Researcher: Which surface does this nanobody cover? Its target is an Activator of Hsp90 ATPase homologue 1/2-like C-terminal domain-containing protein.

Target sequence: MSHSANGSIERTAEGGLVRFDRLLAFSIEDVWAAITEPARLSDWWPPFTAEITVDLRVGGKLVFVWPDTDFPTFEFTITGLEVPRLLEHTHASPGAWMRWELESTPEGTRLLATYFIPNQNVEMAIERGDIVGLHHSLDRLEPALSGHPAPWDNDAFDEIRAGYAKVENA

Starting nanobody: EVQLQESGGGLVQAGGSLRLSCAASGSISFIDPMGWYRQAPGKQREVVAVIAFDGSAKYVDSVKGRFTISRDNAKNTVYLQMNSLKPEDTAVYYCNVRYFYDIDKQEWGKGTLVTVSS

A model of the two together, with the target as the first chain:
Amino acid sequence: MSHSANGSIERTAEGGLVRFDRLLAFSIEDVWAAITEPARLSDWWPPFTAEITVDLRVGGKLVFVWPDTDFPTFEFTITGLEVPRLLEHTHASPGAWMRWELESTPEGTRLLATYFIPNQNVEMAIERGDIVGLHHSLDRLEPALSGHPAPWDNDAFDEIRAGYAKVENA
Amino acid sequence: EVQLQESGGGLVQAGGSLRLSCAASGSISFIDPMGWYRQAPGKQREVVAVIAFDGSAKYVDSVKGRFTISRDNAKNTVYLQMNSLKPEDTAVYYCNVRYFYDIDKQEWGKGTLVTVSS
């Protein structure tokens, strides 16, 4: 049983900050490649197969396309970049953003993933799965780094969501 | 437990316009796409347009340039502006939400009839 800890949630006047702190037994170069290269991203981040493109520069786009589906294209703008330790980009909602911070350690890499949700309902983001989805994707990152990508698992998703669900009405 | 309620259907002459609305009750994630589908008599329900939370949209070819999907995230409402209507656009139009993180689940409205006369 190696479920990673829930993201911490900090509420501010501007919105919610959700943070995941993960220790990965892989080099910073390997982890950086996994979060920036299209073929590597497709192994762990989207819940189902996407065509991904990355223009890795500030102002560049991170684009997810599902051509065989009814789903719309997701397009995120890179707003911060310091290779190989910092990637920041917009997300699905106006004002929302994600930040990926890597730090080399003697045992591998520390990944700090931050998801900012603007002054909107953080409880809705938890209930409807946005935070839970990111949590599940991050649990898939280590299998992807090892060369054995794990498929999206709806039972795992539901179990993770149960761990978050009580926040919505407090 | 999201519930979807469409409005704005009706009878219109070819070349006319209608605006459909779909109000959602309950929690819809800002990553969950919403959309409009239609079902003409004797045919399968088919996609018309889908929209992400950020306004990014995808249309079936037959409506491109004529229909515009939009959403008001504060009101949890999606719209379909239908211009230059043709008789072949006659159908029941259904609002839909798909759960991005649970792709086997979706919710449908009850539908609203659009009839385009010659």

Modeller: It covers a patch rich in loops and aromatic rings, including the target's Phe48, Trp66, Phe71 and Phe74, along with charged Asp70, Arg128 and Asp130. Numbering is sequential along each chain, with no antibody scheme. All structures and outcomes here are computed predictions, untested by experiment.

Researcher: Does binding get worse or better with tyrosine in place of the binder's Pro33, in CDR1?

Modeller: Worse, by prediction. Tyrosine keeps proline's contacts with the target's Phe71 and Pro72, but binder Ala52 leaves Pro72, suggesting that the ring displaces its neighbours.

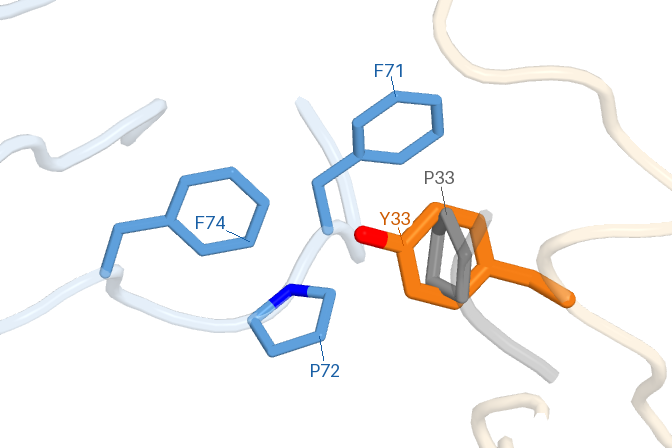
Tyrosine (orange) in place of Pro33 (gray), with target Phe71, Pro72 and Phe74 in blue. Dashes in these pictures mark polar contacts in a single prediction; only those that persist from model to model count as bonds in the text.

Researcher: Which way does affinity move with lysine in place of CDR1's Phe30 and tryptophan in place of CDR2's Phe53?

Modeller: Sharply downward, as modelled. Phe30 lies against the target's Ala92, Ser93, Tyr115 and Ile117, whereas lysine only grazes Ser93 and Gln120. Tryptophan keeps Phe53's contacts with target Ser93 and Pro94. A charge may suit this largely nonpolar patch poorly, but neither substitution is isolated.

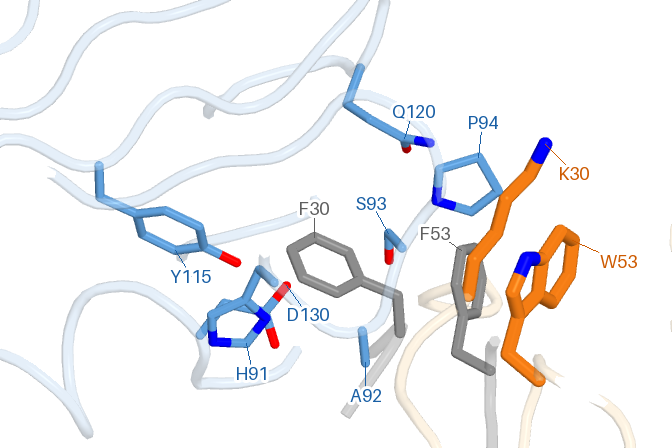
Lysine and tryptophan in place of Phe30 and Phe53, with target Ser93, Pro94 and Tyr115.

Researcher: How would aspartate in place of Phe100, in CDR3, change engagement?

Modeller: It greatly weakens predicted engagement. Phenylalanine nestles among the target's Pro47, Phe48, Trp66, Phe71 and Phe74. Aspartate instead meets target Phe157 and forms a salt bridge with Arg161, apparently a poor trade for that hydrophobic packing.

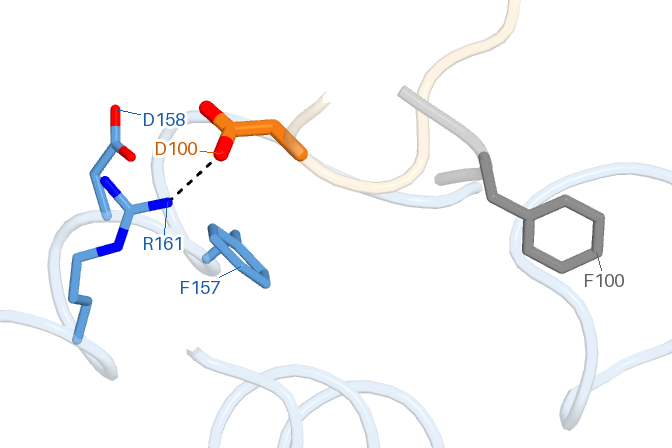
Aspartate in place of Phe100 near target Phe157 and Arg161, with the old binder laid onto the new pose.

Researcher: Is binding worse or better with alanine in place of Phe30 and glutamate in place of CDR3's Asp104?

Modeller: Most likely neither, the predictions say. Alanine retains the target's Ala92 and Ser93 but loses Tyr115 and Ile117, while glutamate gives up a faint contact with target Asn154. The Phe30 ring seems dispensable in this setting.

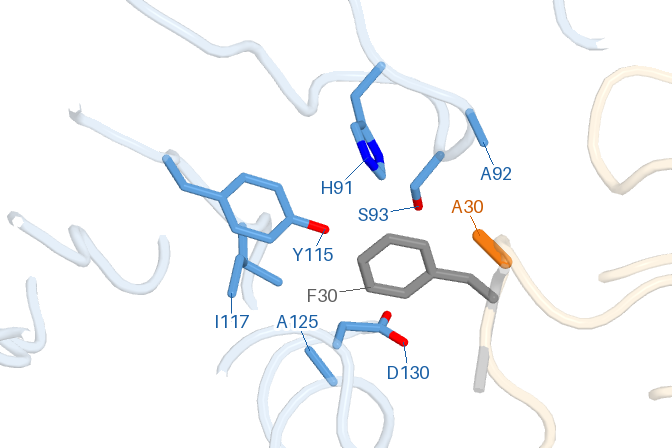
Alanine in place of Phe30, with target Ala92, Ser93, Tyr115 and Ile117.

Researcher: Where does affinity go with leucine in place of CDR2's Val50?

Modeller: Downward, as computed. Valine touches the target's Asp70 and Pro72. Leucine keeps only Asp70, which binder Val47 stops touching, so the longer side chain may fit awkwardly.

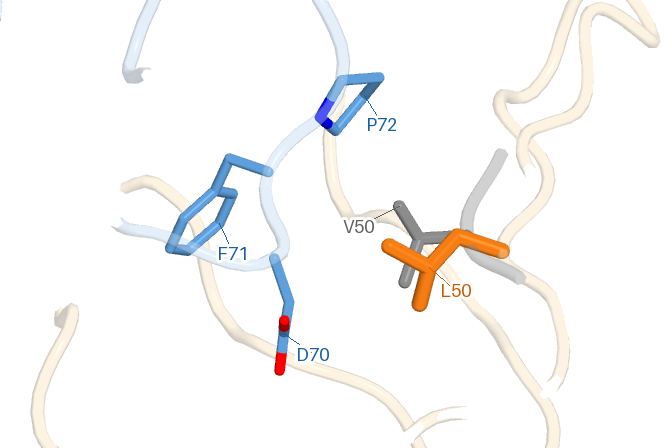
Leucine in place of Val50, with target Asp70, Phe71 and Pro72.

Researcher: What does tryptophan in place of CDR2's Asp54 do to engagement?

Modeller: It leaves predicted engagement about unchanged. Aspartate skims the target's Glu75 and Ala92, while tryptophan rests against Phe74, Ala92 and Ser93. The contacts don't explain why this brings no gain.

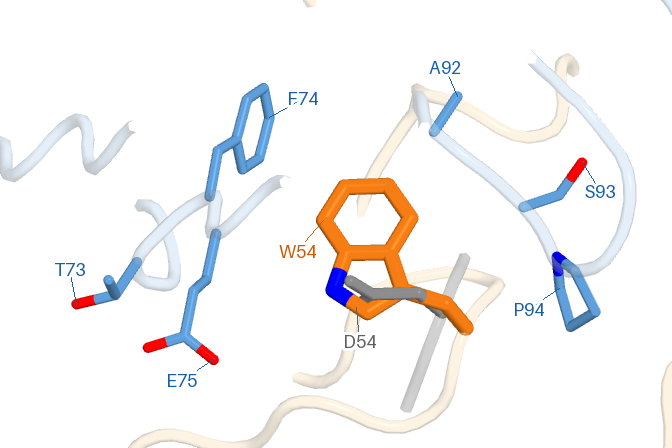
Tryptophan in place of Asp54, with target Phe74, Ala92 and Ser93.

Researcher: Does binding worsen or improve with tyrosine in place of Ile28 and phenylalanine in place of Ile31, both in CDR1?

Modeller: It is predicted to improve greatly, and this variant replaces the starting design as the baseline. Ile31 touches the target's Phe74 and Asp130; phenylalanine reaches Trp45, Phe74, Phe76, His91 and Ala92. Binder Phe30 also gains target Met124, Ala125 and a backbone hydrogen bond to Asp130, while position 28 stays peripheral. Filling an aromatic pocket plausibly explains the gain, though this round cannot separate the substitutions.

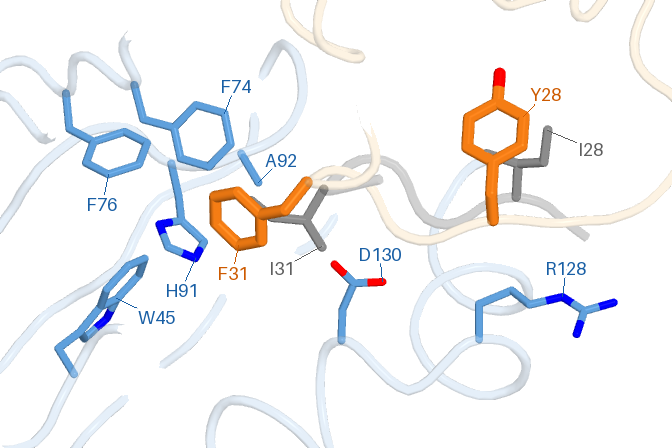
Tyrosine and phenylalanine in place of Ile28 and Ile31, with target Trp45, Phe74, Phe76 and Arg128.

Researcher: Which direction does affinity take with leucine in place of CDR1's Ser27 and proline in place of Phe30?

Modeller: Downward from the new baseline, by prediction. Leucine loses serine's hydrogen bond to target Glu127. Proline retains only the target's Ser93 and Met124, and the backbone bond to Asp130 disappears, perhaps because proline has no amide hydrogen. Either substitution could be responsible.

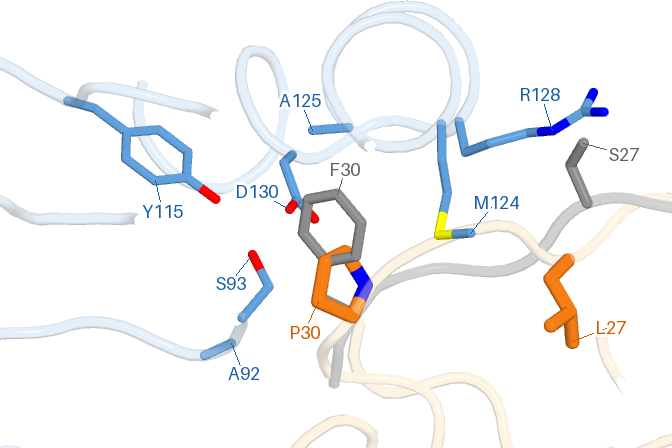
Leucine and proline in place of Ser27 and Phe30, with target Ser93, Met124, Arg128 and Asp130.

Researcher: How would leucine in place of CDR2's Ala52 affect engagement?

Modeller: It strengthens modelled engagement and joins the baseline. Alanine reaches only the target's Phe74, whereas leucine spans Pro72 and Phe74, probably filling spare nonpolar space. Binder Phe100 also picks up target Trp45.

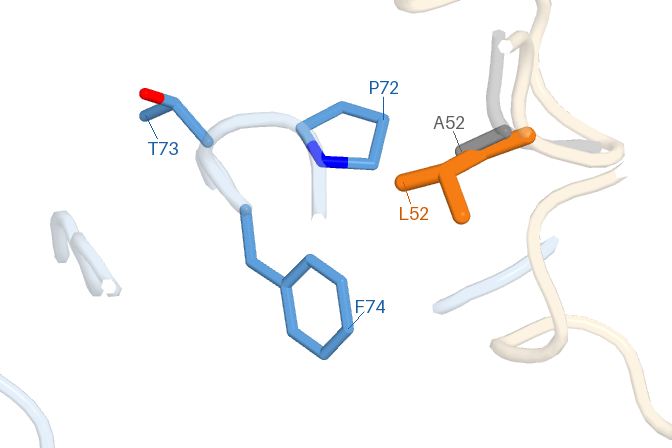
Leucine in place of Ala52, with target Pro72, Thr73 and Phe74.

Researcher: Is binding worse or better with phenylalanine in place of Tyr28?

Modeller: Neither, as computed. Tyrosine leans on the target's Met124, and phenylalanine merely brushes Arg128. The hydroxyl appears to matter little.

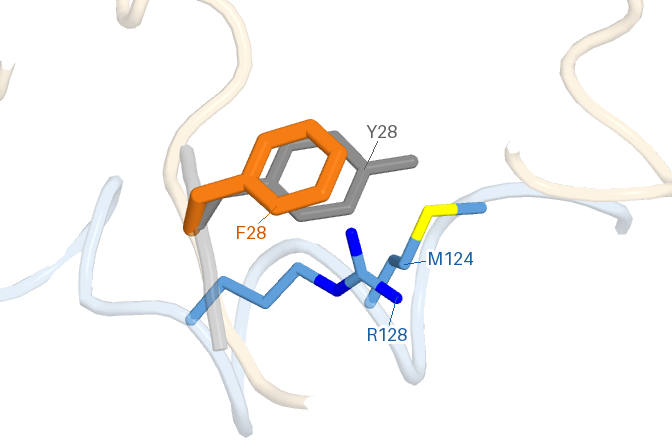
Phenylalanine in place of Tyr28, with target Met124 and Arg128.

Researcher: Which way does affinity move with alanine in place of Tyr99 and tryptophan in place of Phe100, both in CDR3?

Modeller: Steeply downward, the predictions say. Position 99 hardly meets the target either way. Tryptophan keeps the target's Pro47 but trades Trp45, Phe48, Trp66, Phe71 and Phe74 for Gly133 and Trp152. Binder Tyr101 also loses its backbone hydrogen bond to Trp152. Tryptophan may be too large for the pocket, though alanine could contribute.

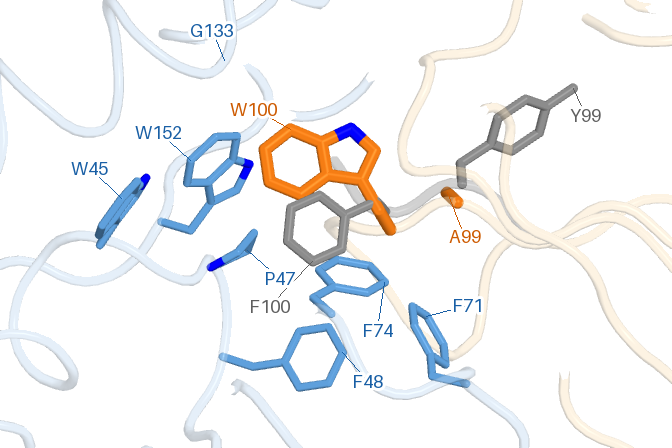
Alanine and tryptophan in place of Tyr99 and Phe100, with target Pro47, Phe71 and Trp152.

Researcher: How does engagement respond to glycine in place of Pro33 and isoleucine in place of Phe53?

Modeller: It is expected to weaken greatly. Glycine loses the target's Phe71 and Pro72. Isoleucine keeps target Met124 and adds Arg128, but leaves Ser93, Pro94 and Asn121. Lost packing at either site could account for it.

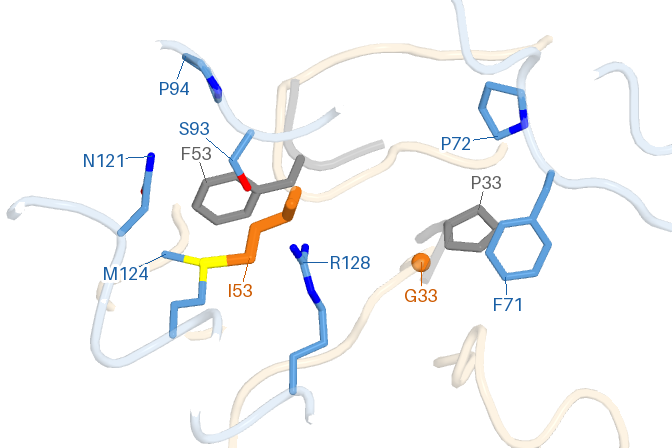
Glycine and isoleucine in place of Pro33 and Phe53, with target Phe71, Pro72, Pro94 and Met124.

Researcher: Does binding get worse or better with phenylalanine in place of Pro33?

Modeller: Worse, as modelled. The ring adds target Phe74 to Phe71 and Pro72, but binder Phe30 leaves target Ala92 and Ser93. As with tyrosine, its bulk may disturb nearby packing.

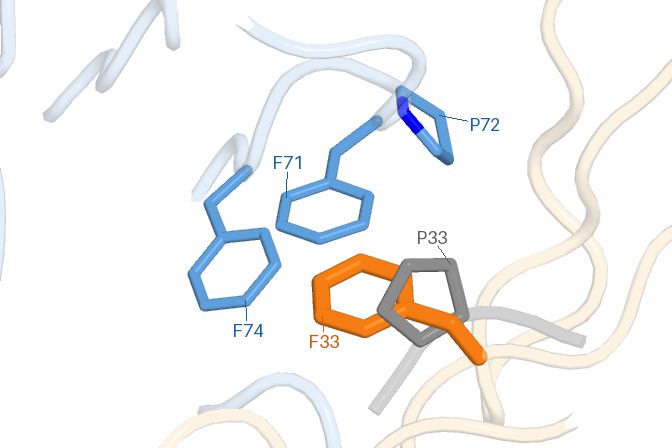
Phenylalanine in place of Pro33, with target Phe71, Pro72 and Phe74.

Researcher: Where does affinity go with asparagine in place of CDR1's Ser29 and serine in place of Asp54?

Modeller: Predicted affinity stays about level. Asparagine makes fuller contact with target Asp130, but binder Phe30 loses its backbone bond there, possibly cancelling any benefit. Position 54 still just skims target Ala92 and Pro94.

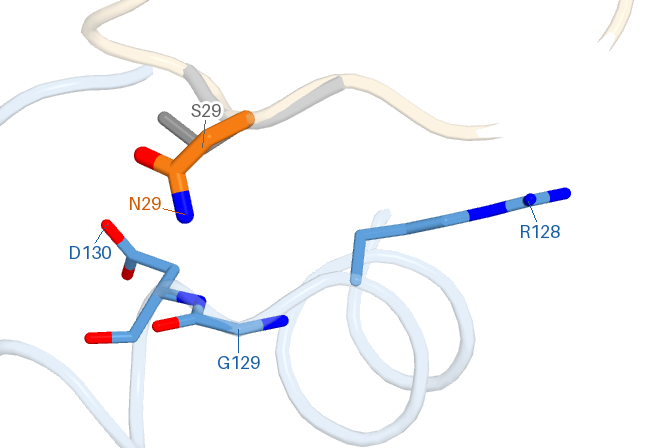
Asparagine in place of Ser29, with target Arg128, Gly129 and Asp130.

Researcher: What would glutamate in place of Pro33 do to engagement?

Modeller: It greatly weakens predicted engagement. No reliable bound arrangement emerges, so its contacts are unknown. A negative charge beside the target's nonpolar Phe71 and Pro72 and acidic Asp70 is plausibly unfavourable.

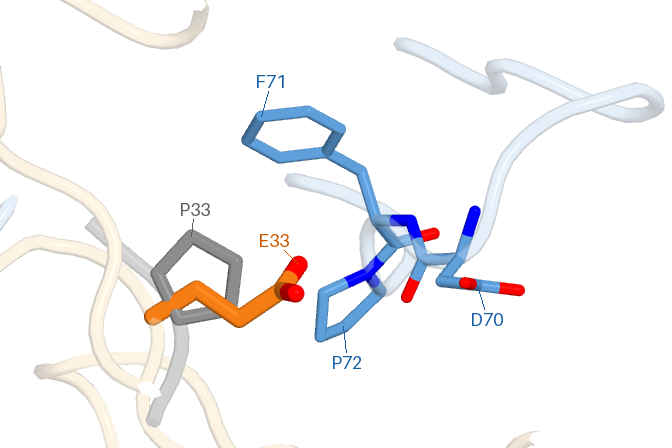
Glutamate in place of Pro33, laid onto the earlier design's pose, with target Asp70, Phe71 and Pro72.

Researcher: Is binding worse or better with alanine in place of Pro33?

Modeller: Much worse, by prediction. Alanine keeps the target's Phe71 but loses Pro72, and binder Phe30 leaves target Ala92 and Ser93. A methyl group seems too small for this site.

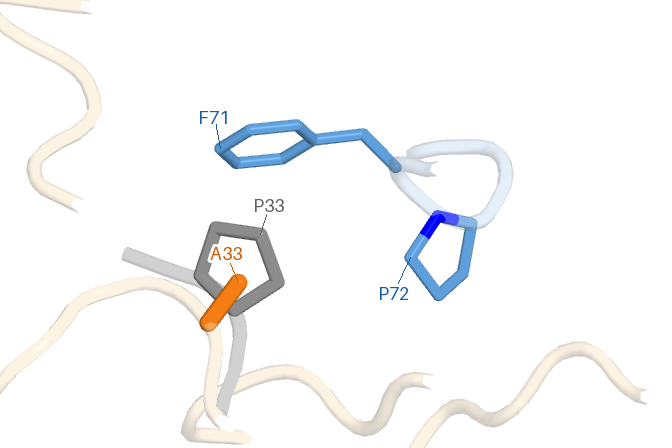
Alanine in place of Pro33, with target Phe71 and Pro72.

Researcher: Which direction does affinity take with arginine in place of Ser27?

Modeller: Computed affinity stays put. Like serine, arginine rests against the target's Arg128. It also nears the like charge of target Arg161, with no evident net cost.

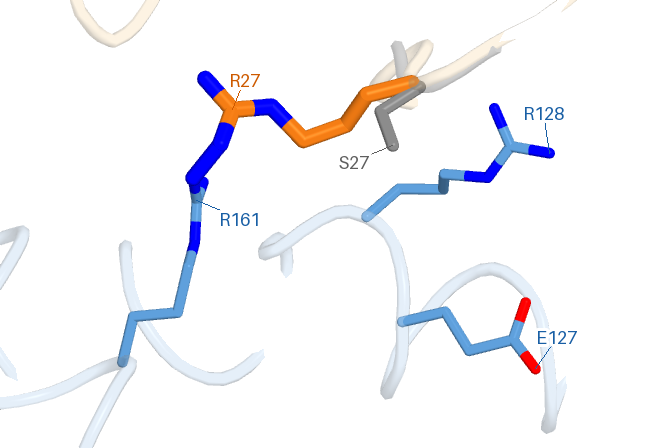
Arginine in place of Ser27, with target Glu127, Arg128 and Arg161.

Researcher: How would leucine in place of Pro33 and lysine in place of CDR3's Arg98 change engagement?

Modeller: They strengthen predicted engagement, and both enter the baseline. Leucine keeps the target's Phe71 and Pro72 and adds Asp70. Lysine loses arginine's salt bridge to Asp70 but stays against Phe71, which binder Ile103 now touches too. Leucine may fill the site without an aromatic ring's bulk, although neither substitution can take sole credit.

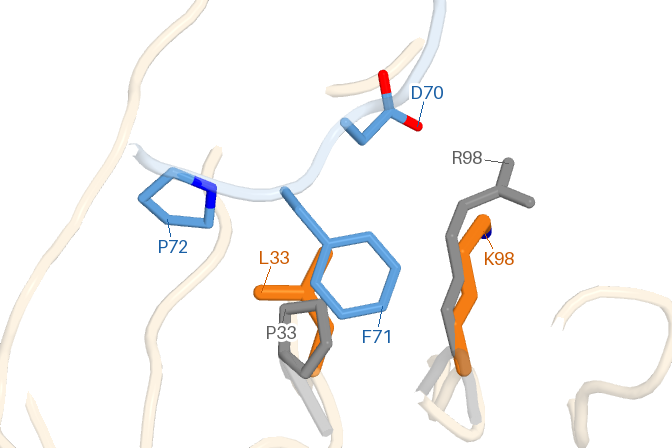
Leucine and lysine in place of Pro33 and Arg98, with target Asp70, Phe71 and Pro72.

Researcher: Which design comes out best overall?

Modeller: The one carrying Tyr28, Phe31, Leu33, Leu52 and Lys98. It is predicted to bind far better than the start, with a confidently modelled interface.

Its sequence: EVQLQESGGGLVQAGGSLRLSCAASGSYSFFDLMGWYRQAPGKQREVVAVILFDGSAKYVDSVKGRFTISRDNAKNTVYLQMNSLKPEDTAVYYCNVKYFYDIDKQEWGKGTLVTVSS

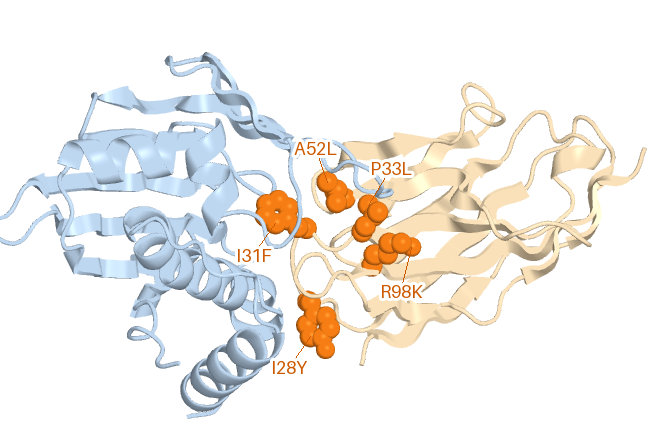
The final complex, with the target pale blue, the binder pale orange and side chains that differ from the start as orange spheres.

Researcher: What does this target want from a binder?

Modeller: The predictions favour hydrophobic side chains sized to their sites. On the binder, that means phenylalanine at 100 and probably 31 for the aromatic pockets, leucine at 52, valine at 50, and proline at 33 or, better, leucine paired with Lys98. Binder Phe30, Phe53 and Tyr101 extend the interface, while Tyr37 and Ser29 hydrogen-bond to target Asp70 and Asp130 respectively. Binder positions 27, 28, 29 and 54 tolerate some change.

The predictions argue against tiny, aromatic or acidic residues at 33, aspartate at 100 and leucine at 50. Paired substitutions also cast doubt on tryptophan at 100 and on lysine or proline at 30.